Substitutions in a nanobody against a phage tail assembly protein

Target, a phage tail assembly protein from Phyllobacteriaceae: MAEIVVPLSRQYEAHGEVFKSVTVREPGWEDYLALGEPYEIQRAGGQEVVIENTATIAAYVKRCIVTPGTEKLGELGVLDSRKVRDTVIDFFRHSSPPAVS

Starting nanobody, numbered sequentially along the chain: QVQLQESGGGLVQPGGSLRLSCAASGFTDNDSDQSWVRQAPGEGREWVSVIRSLSGLTYYVDSVKGRFTIARDNVKNTLYLLMDSLKSDDTAVYYCAKLVYITNNTYILYWGQGTQVTVSS

Computed backbone of the complex, before any changes:
């Protein structure tokens, strides 16, 4: 199971822990069976429109946080929250085998 | 009108290097991700690399990690893929893609016309 360390734009302190990164794991088989695809693709008028399912993505993120615990992430700024989210959903777009990066 | 135009493909021997370029024009967005996607003969499309507009984070498919580098020049509005240590399995048409968000959860996926990379001895 691949894990990715997501560097944050600044240091945070929450619930007695100081952290500057978030570690996420690759979603596994059980995660996929529970949640399904986090987005759909529609093709209209020569365009590809991708619709992300915000609730499904959030569920994947919550399941895939390794450290710190998800209770400590409430103070993340928007930029850092997006970095964590994007790291998790990128497993669905451009990973073939589990990645070590 | 928006346009993505790839260049820099060609025929190269195994172990060789190429630099692909993708010039973007007509885009006015500030929040788009960019990617290289390849398609080998008879195969589906494979997302090779992504660079995130906001964070600058980069991602690579495992088969190219350590060999390929994605880079962006915001002054020239040009995306690059630096390909080193090329292998025959890298033979494909390489497309530039741009992901332009129109809402917080919806984006339009734009494609270039592609550039052929052939790795053959």
């Amino acid at each position: 199971m691949a894990e990715i360390v997501v560097p944050l734009s600044r240091q945070y302190e929450a619930h007695g822990e100081v952290f500057k990164s978030v570690t996420v794991r690759e979603p596994g088989w059980e995660d996929y069976l529970a949640l399904g695809e986090p987005y759909e693709i529609q093709r209209a008028g020569g365009q590809e429109v991708v619709i992300e399912n915000t609730a499904t993505i959030a569920a994947y993120v919550k399941r895939c946080i390794v450290t710190p615990g998800t209770e400590k992430l409430g103070e993340l700024g928007v930029l850092d929250s997006r970095k964590v989210r994007d790291t998790v959903i990128d497993f669905f777009r451009h990973s073939s085998p589990p990645a070590v990066s | 009108q928006v346009q993505l135009q790839e260049s820099g493909g060609g025929l190269v021997q195994p172990g060789g290097s190429l630099r692909l370029s993708c010039a973007a024009s007509g885009f006015t967005d500030n929040d788009s991700d960019q990617s290289w996607v390849r398609q080998a003969p008879g195969e589906g499309r494979e997302w090779v690399s992504v660079i995130r507009s906001l964070s600058g984070l980069t991602y690579y498919v495992d088969s190219v990690k350590g060999r390929f580098t994605i880079a962006r020049d915001n002054v020239k509005n040009t995306l690059y893929l630096l390909m080193d240590s090329l292998k025959s399995d890298d033979t494909a048409v390489y497309y530039c893609a741009k992901l332009v968000y129109i809402t917080n959860n919806t984006y339009i996926l734009y494609w270039g016309q592609g550039t052929q990379v052939t790795v053959s001895s």

The complexes were modelled and the binding outcomes predicted from them; neither was measured.

1. For this binder, L54D with S55R was predicted to hinder binding. In CDR2, Leu54 had grazed target Leu79 and Arg82, while Ser55 rested against target Lys83. The mutant could not be placed reliably on the target. An arginine beside Lys83 may have been repelled, but the two substitutions were not separated. The starting design remained the template.

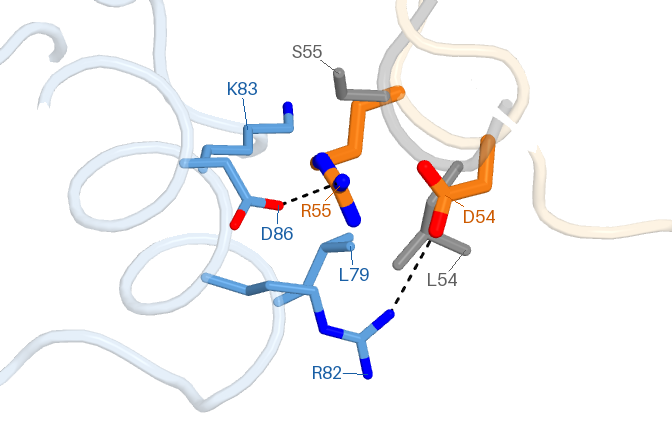
S55R and L54D beside target Leu79, Arg82, Lys83 and Asp86, with old side chains gray, new ones orange and target residues blue. In every panel, a dashed line is a polar contact in that particular model; a bond that most other predictions lack is treated as absent in the text.

2. Versus the template, the N104D/Y110N mutant was predicted to be much the weaker binder. These CDR3 residues had made only glancing contacts, Asn104 with target Glu52 and Tyr110 with target Gln47, and the mutant had no dependable pose. Such light contacts hardly explained the loss, although a new carboxylate near Glu52 could have contributed.

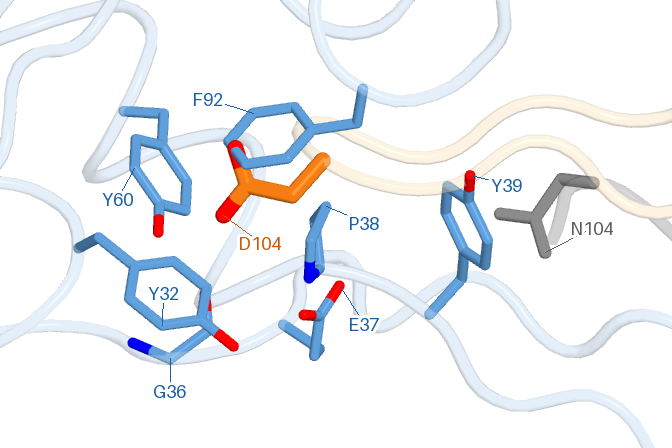
N104D laid onto the template's pose, with target residues including Glu37, Pro38 and Tyr39.

3. Judged from the models, Y59R with I108N was a loss for binding. Tyr59 in CDR2 had lain against target Asp90 and His94, and Ile108 in CDR3 against target Gln47. No trustworthy pose emerged once both were replaced by more polar residues, so the loss could have arisen at either site.

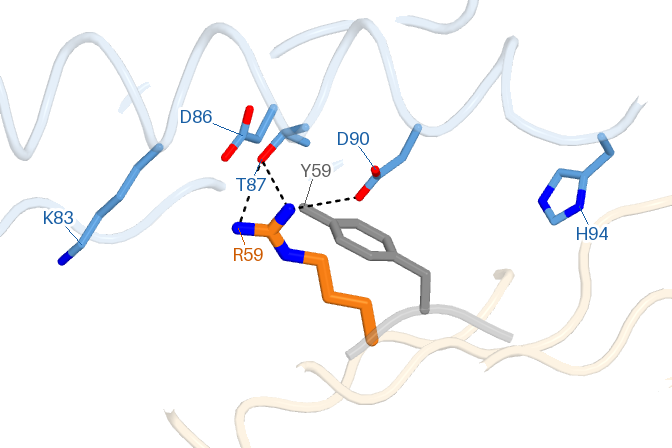
Y59R with target Lys83, Asp86, Thr87, Asp90 and His94.

4. In this binder, N105M sharply reduced predicted binding. Asn105 in CDR3 had packed against target Glu52, paired with it backbone to backbone, and made a further hydrogen bond to its main chain. The mutant's placement was uncertain, but methionine lacks an amide and presumably could not supply that further bond.

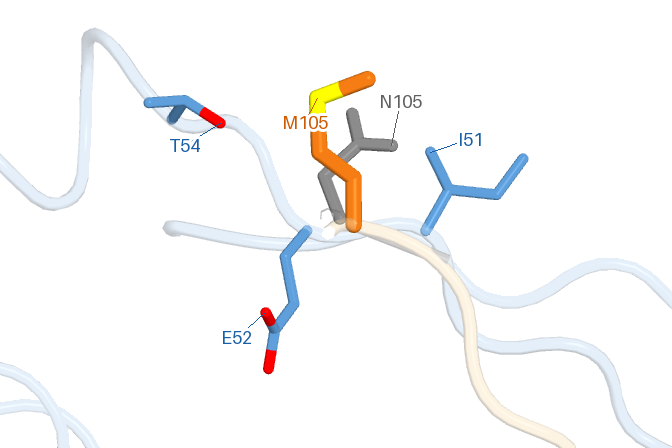
N105M beside target Ile51, Glu52 and Thr54.

5. With Y59K and I108S in place, the target was predicted to be engaged worse than by the template. The binder gave up the ring that had met target Asp90 and His94 and the branched side chain that had met target Gln47. Modelling gave no convincing arrangement for the mutant, and neither substitution could be blamed alone.

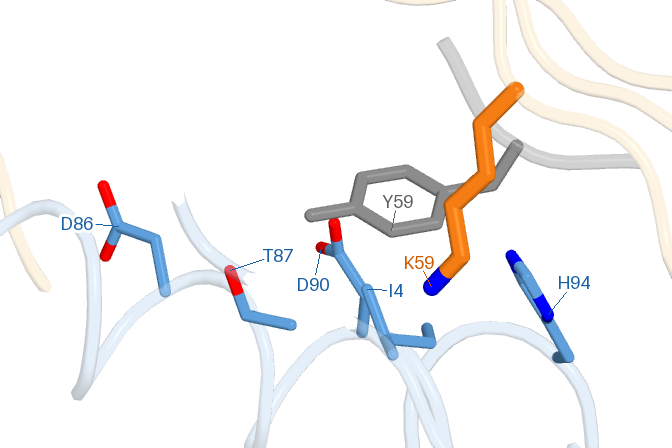
Y59K with target Asp86, Thr87, Asp90 and His94.

6. The N105Q mutant was predicted to bind the target worse, and its pose was unresolved. Glutamine retained the amide of binder Asn105 but carried it one methylene farther out. Together with the larger loss for methionine, this suggested that bonding to the backbone of target Glu52 depended on both polarity and reach.

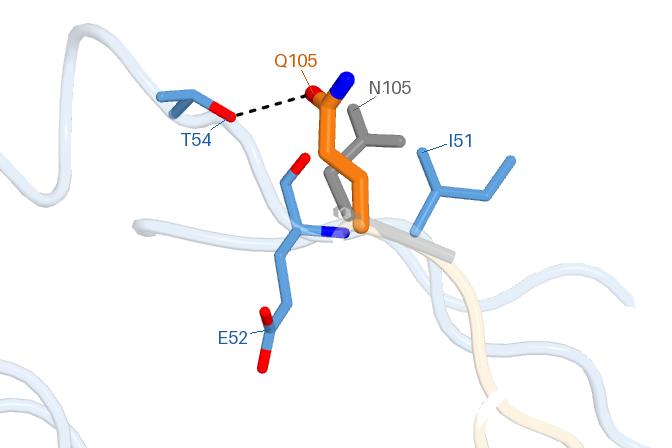
N105Q beside target Ile51, Glu52 and Thr54.

7. For this binder, G56F with T103S helped predicted binding, and the mutant became the template. Neither position 56 in CDR2 nor position 103 in CDR3 touched the target consistently, before or after. However, binder Leu54 now packed against target Arg82, and binder Ser55 hydrogen-bonded to target Asp86. The benefit may have been indirect, through a better seating of CDR2, and could not be assigned to either substitution.

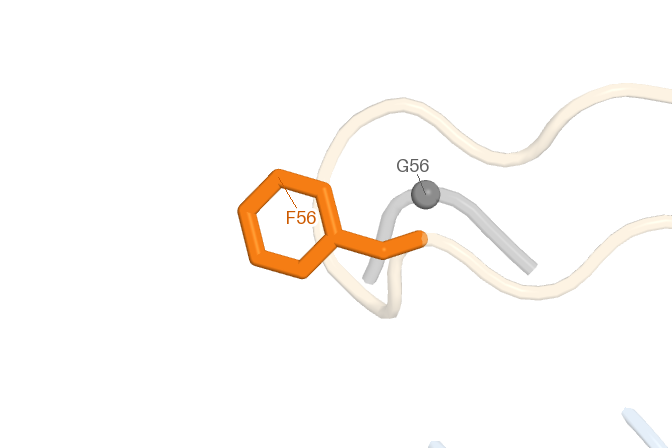
G56F, with no target residue near enough to be drawn.

8. Versus the template, the Y59R mutant was expected to be about an equally good binder and was not kept. Binder Tyr59 had leaned on target Asp90, whereas arginine packed against target Thr87 and hydrogen-bonded to it. Binder Phe56 and Trp111 also reached target Leu79 and Ser96, respectively. This tolerance pointed to I108N as the likelier cause of the loss in mutant 3, although the template had since changed.

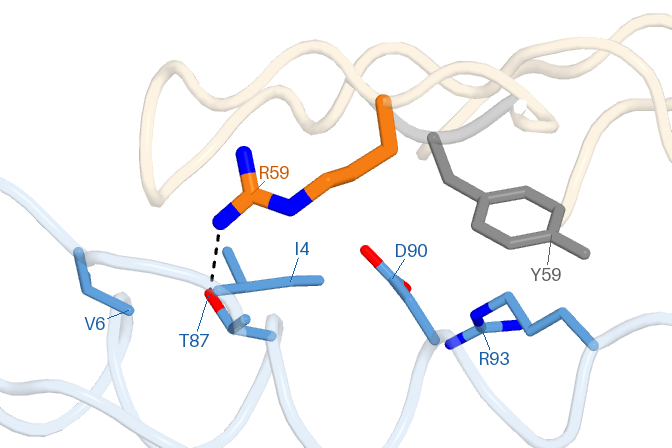
Y59R with target Thr87, Asp90 and Arg93.

9. On the computed evidence, L54E with S55F was a loss for binding. Binder Leu54 had packed against target Arg82, but glutamate only brushed target Leu79. Phenylalanine scarcely met target Lys83 and had no hydroxyl to replace the hydrogen bond from binder Ser55 to target Asp86. Binder Tyr59 also left target Asp90, suggesting that CDR2 had loosened along the helix.

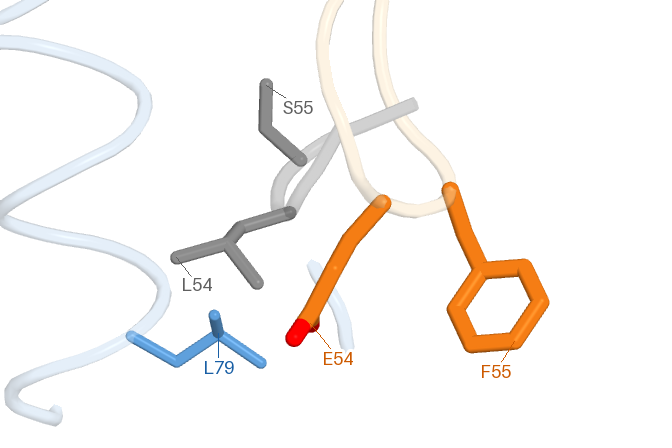
S55F and L54E near target Leu79, with the old binder laid onto the new pose.

10. In this binder, S55T with Y59S left predicted binding essentially unaltered, and the template stood. Binder Thr55 lost serine's hydrogen bond to target Asp86 but packed against target Leu79, Arg82 and Lys83. Binder Ser59 stayed in contact with target Asp90 and hydrogen-bonded to both it and His94. Gains and losses apparently balanced.

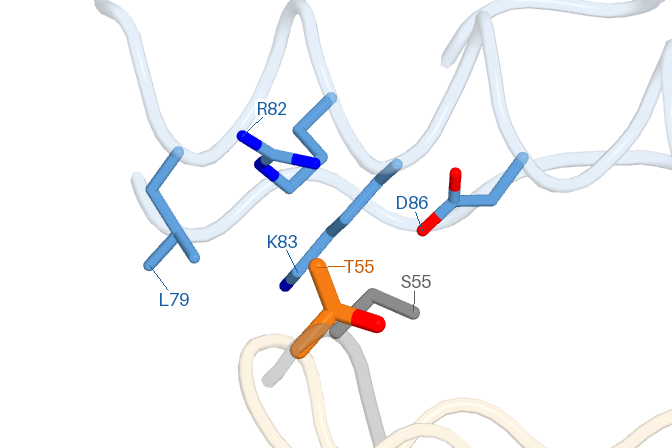
S55T beside target Leu79, Arg82, Lys83 and Asp86.

11. With Y59G in place, the modelled target was engaged worse than by the template. Glycine made no lasting contact where tyrosine had met target Asp90. Binder Trp47 lost its packing against target Arg93, and binder Ser55 its bond to target Asp86, although binder Trp111 gained target Pro97 and Pro98. Since arginine and serine had been tolerated, position 59 seemed to need a side chain that reached the helix, though not necessarily a ring.

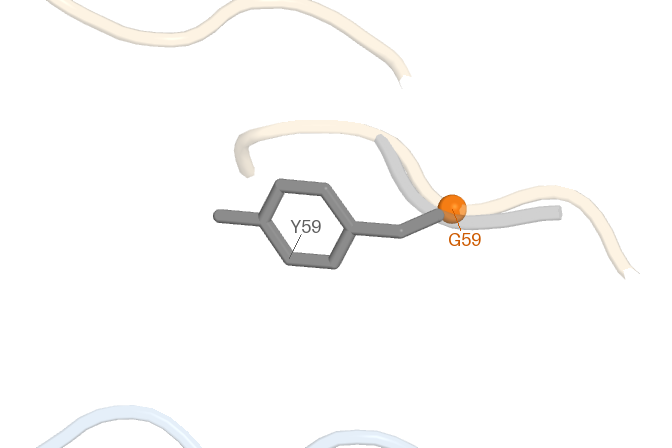
Y59G, with the old binder laid onto the new pose and no target residue near enough to be drawn.

12. The Y101K mutant was predicted to bind the target better and became the template. Tyr101 in CDR3 had packed against and hydrogen-bonded to target Glu52, yet lysine made no persistent contact, so the local contacts did not explain the gain. Elsewhere, binder Trp47 and Phe56 gained target Pro98 and Leu79, respectively, and binder Leu99 replaced binder Tyr107 in packing against target Val50. Removing the ring may have let the interface settle differently.

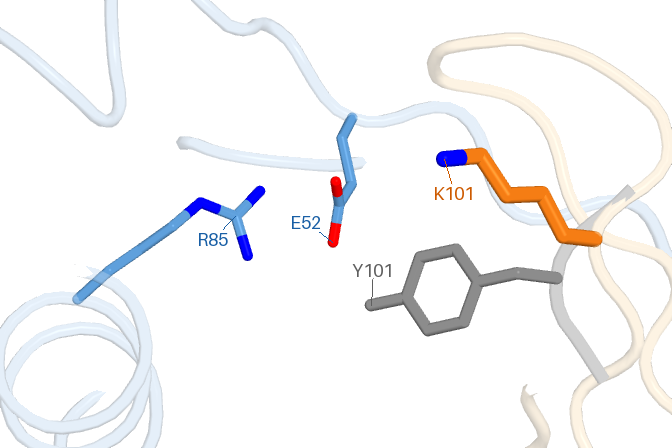
Y101K with target Glu52 and Arg85.

13. For this binder, F56W with L109I hindered computed binding. In CDR2, the bulkier Trp56 only skimmed target Leu79, against which phenylalanine had packed. In CDR3, Ile109 preserved leucine's backbone bond to target Glu48 and its packing against target Glu48 and Val50. Binder Trp47 lost target Pro98, and binder Tyr107 took over from Leu99 against target Val50. A poorer fit at position 56 was plausible but was not tested alone.

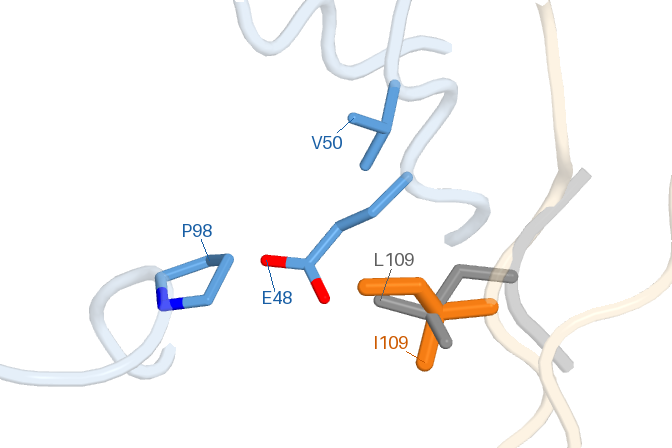
L109I beside target Glu48, Val50 and Pro98.

14. Versus the template, the V50D/Y107W mutant was predicted to be the stronger binder, and both substitutions were carried forward. The binder's Val50, in CDR2, had simply rested against target Arg93. Aspartate formed a salt bridge with that arginine and a hydrogen bond with target His94, despite the nearby negative charge of target Asp90. Binder Asp33 also paired with Arg93, and binder Trp47 bonded to its backbone, while binder Tyr59 lost contacts. In CDR3, Trp107 kept tyrosine's backbone bond to target Val50 and packing against target Glu52, so the new polar network seemed the likelier source of the gain.

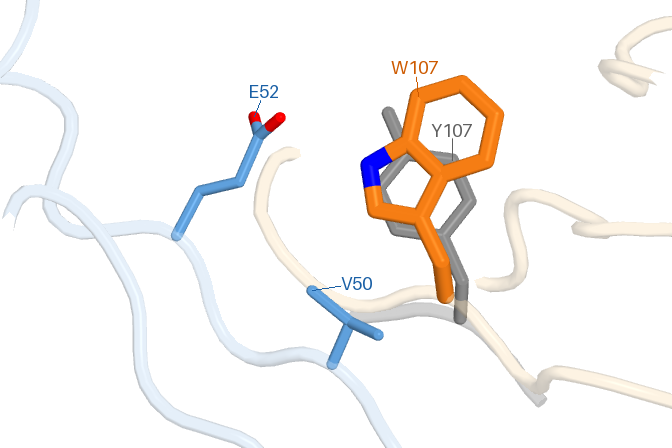
Y107W beside target Val50 and Glu52.

15. As modelled, R52K with Y59L was a loss for binding. Arg52 in CDR2 had formed salt bridges with target Asp86 and Asp90, whereas lysine kept only the bridge to Asp90, perhaps because its amine could not span the acids as a guanidinium group could. Binder Leu59 met target Asp90 where tyrosine had met His94. The salt bridge from binder Asp33 to target Arg93 also disappeared, as did the bonds from binder Trp47 to the target backbone.

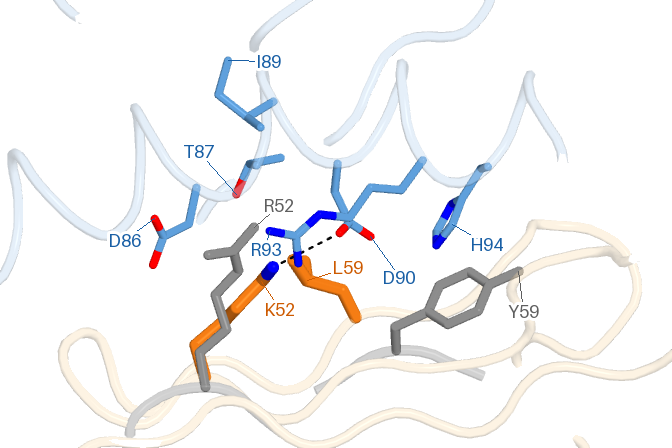
R52K and Y59L with target Asp86, Asp90, Arg93 and His94.

16. In this binder, R52N with Y59F reduced expected binding. The short, neutral Asn52 hardly reached target Asp86 and formed no salt bridge, while binder Phe59 preserved the packing against target His94. Binder Ser55 and Trp47 lost packing contacts, and new interactions, including a salt bridge from binder Asp31 to target Arg82, did not compensate. The missing arginine was the more probable cause.

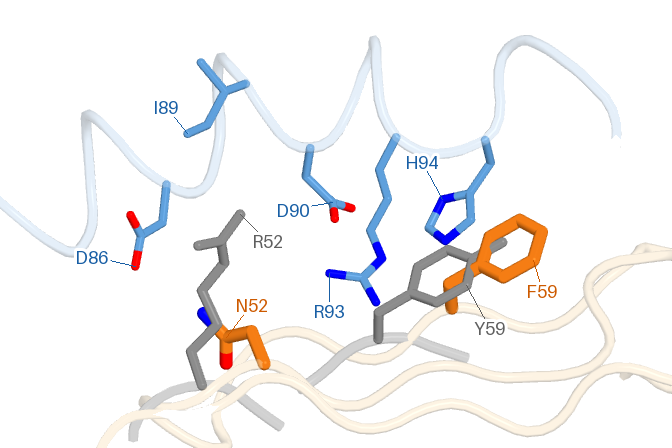
R52N and Y59F with target Asp86, Asp90, Arg93 and His94.

17. With L99D and L109I in place, the target was predicted to be engaged about as well as by the template, which was retained. Position 99 in CDR3 traded packing against target Val50 for a salt bridge with target Arg93. Binder Asp33 lost its own bridge to Arg93, so one acid may merely have replaced another. Binder Ile109 kept the contacts with target Glu48 and, along with binder Trp107, now touched target Val50.

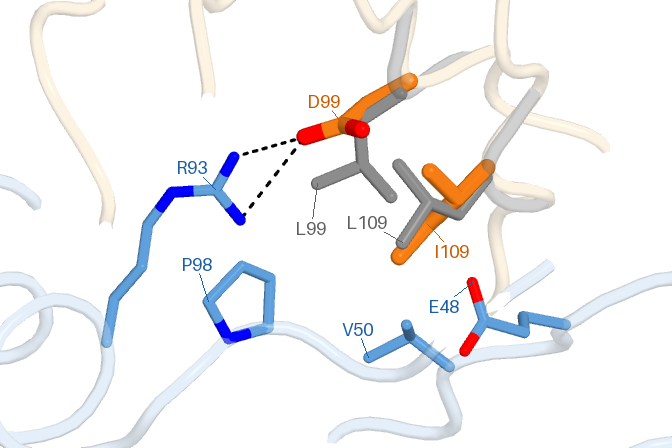
L109I and L99D with target Glu48, Val50, Arg93 and Pro98.

18. The R52D/L109F mutant was predicted to bind the target far worse. Binder Asp52 set a negative charge beside target Asp86 and Asp90, where arginine had formed salt bridges, and the nearby binder residues Ser55 and Phe56 lost contacts with the helix. Binder Phe109 kept the backbone bond to target Glu48 and packed against target Glu48 and Val50. Repulsion at position 52 was therefore the most plausible explanation.

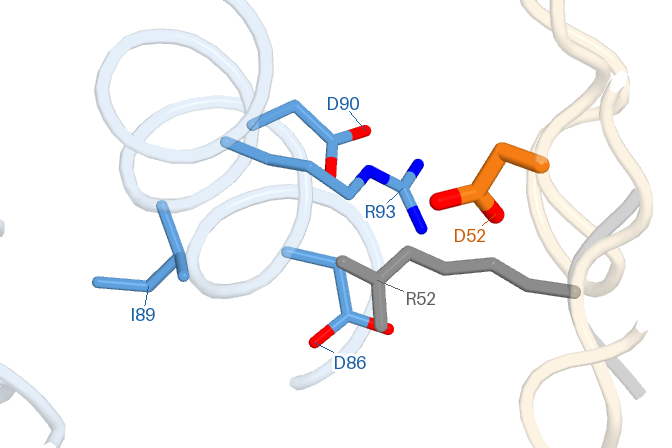
R52D beside target Asp86, Ile89, Asp90 and Arg93.

19. For this binder, D50V greatly hindered predicted binding, and Asp50 was retained. The restored valine had no stable contact with the target, so the salt bridge to target Arg93 and the hydrogen bond to target His94 were gone. Because binder Trp107 remained, this mutant isolated the contribution of the aspartate, whose polar bonds evidently outweighed its proximity to target Asp90.

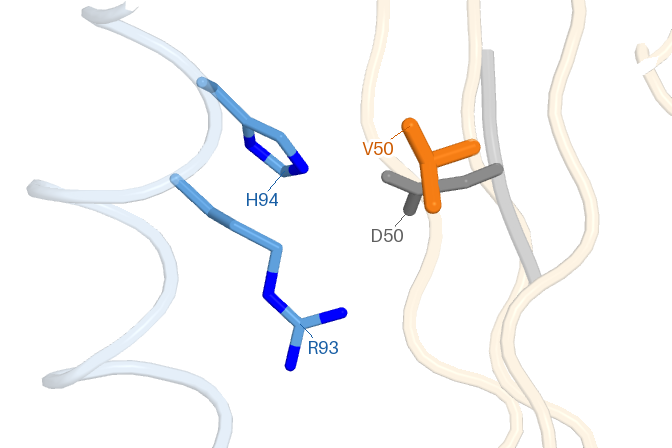
D50V beside target Arg93 and His94.

The best design overall was mutant 14, carrying V50D, G56F, Y101K, T103S and Y107W: QVQLQESGGGLVQPGGSLRLSCAASGFTDNDSDQSWVRQAPGEGREWVSDIRSLSFLTYYVDSVKGRFTIARDNVKNTLYLLMDSLKSDDTAVYYCAKLVKISNNTWILYWGQGTQVTVSS

It was predicted to bind far better than the starting nanobody, with moderate confidence in the modelled interface.

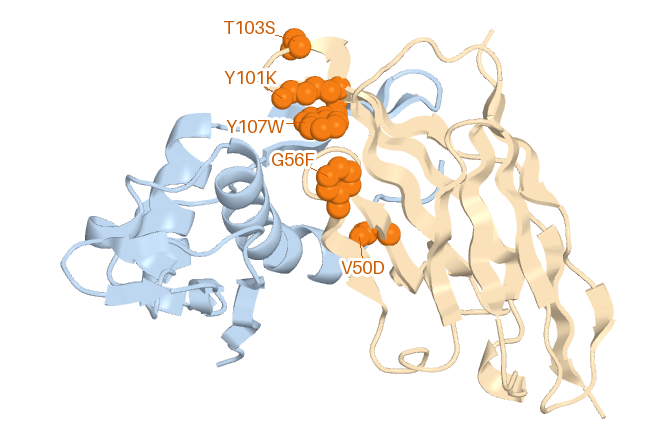
The whole final complex, with the target pale blue, the binder pale orange and the side chains that differ from the start as orange spheres.

Against this target, the predictions favored a binder that matched the mixed charges of the helix running from Leu79 to His94. That meant arginine at binder position 52, facing target Asp86 and Asp90, and aspartate at position 50, facing target Arg93 and His94 with support from binder Asp33 and Trp47. Binder Leu54, Phe56 and Leu57 supplied packing along the helix, and position 55 suited a small hydroxyl-bearing side chain. Position 59 accepted tyrosine, arginine or, alongside S55T, serine.

The predictions also favored backbone pairing between binder positions 105, 107 and 109 and target Glu52, Val50 and Glu48, respectively. The best design had asparagine at 105, an aromatic residue at 107 and branched hydrophobic residues at 108 and 109, with lysine preferred to tyrosine at 101. The clearest choices to avoid in the binder were valine at 50, glycine at 59 and methionine or glutamine at 105. Paired substitutions argued, less directly, against acids at 54 or 104, bulky residues at 55, tryptophan at 56, small polar residues at 108 or 110, and replacing Arg52, above all with an acid.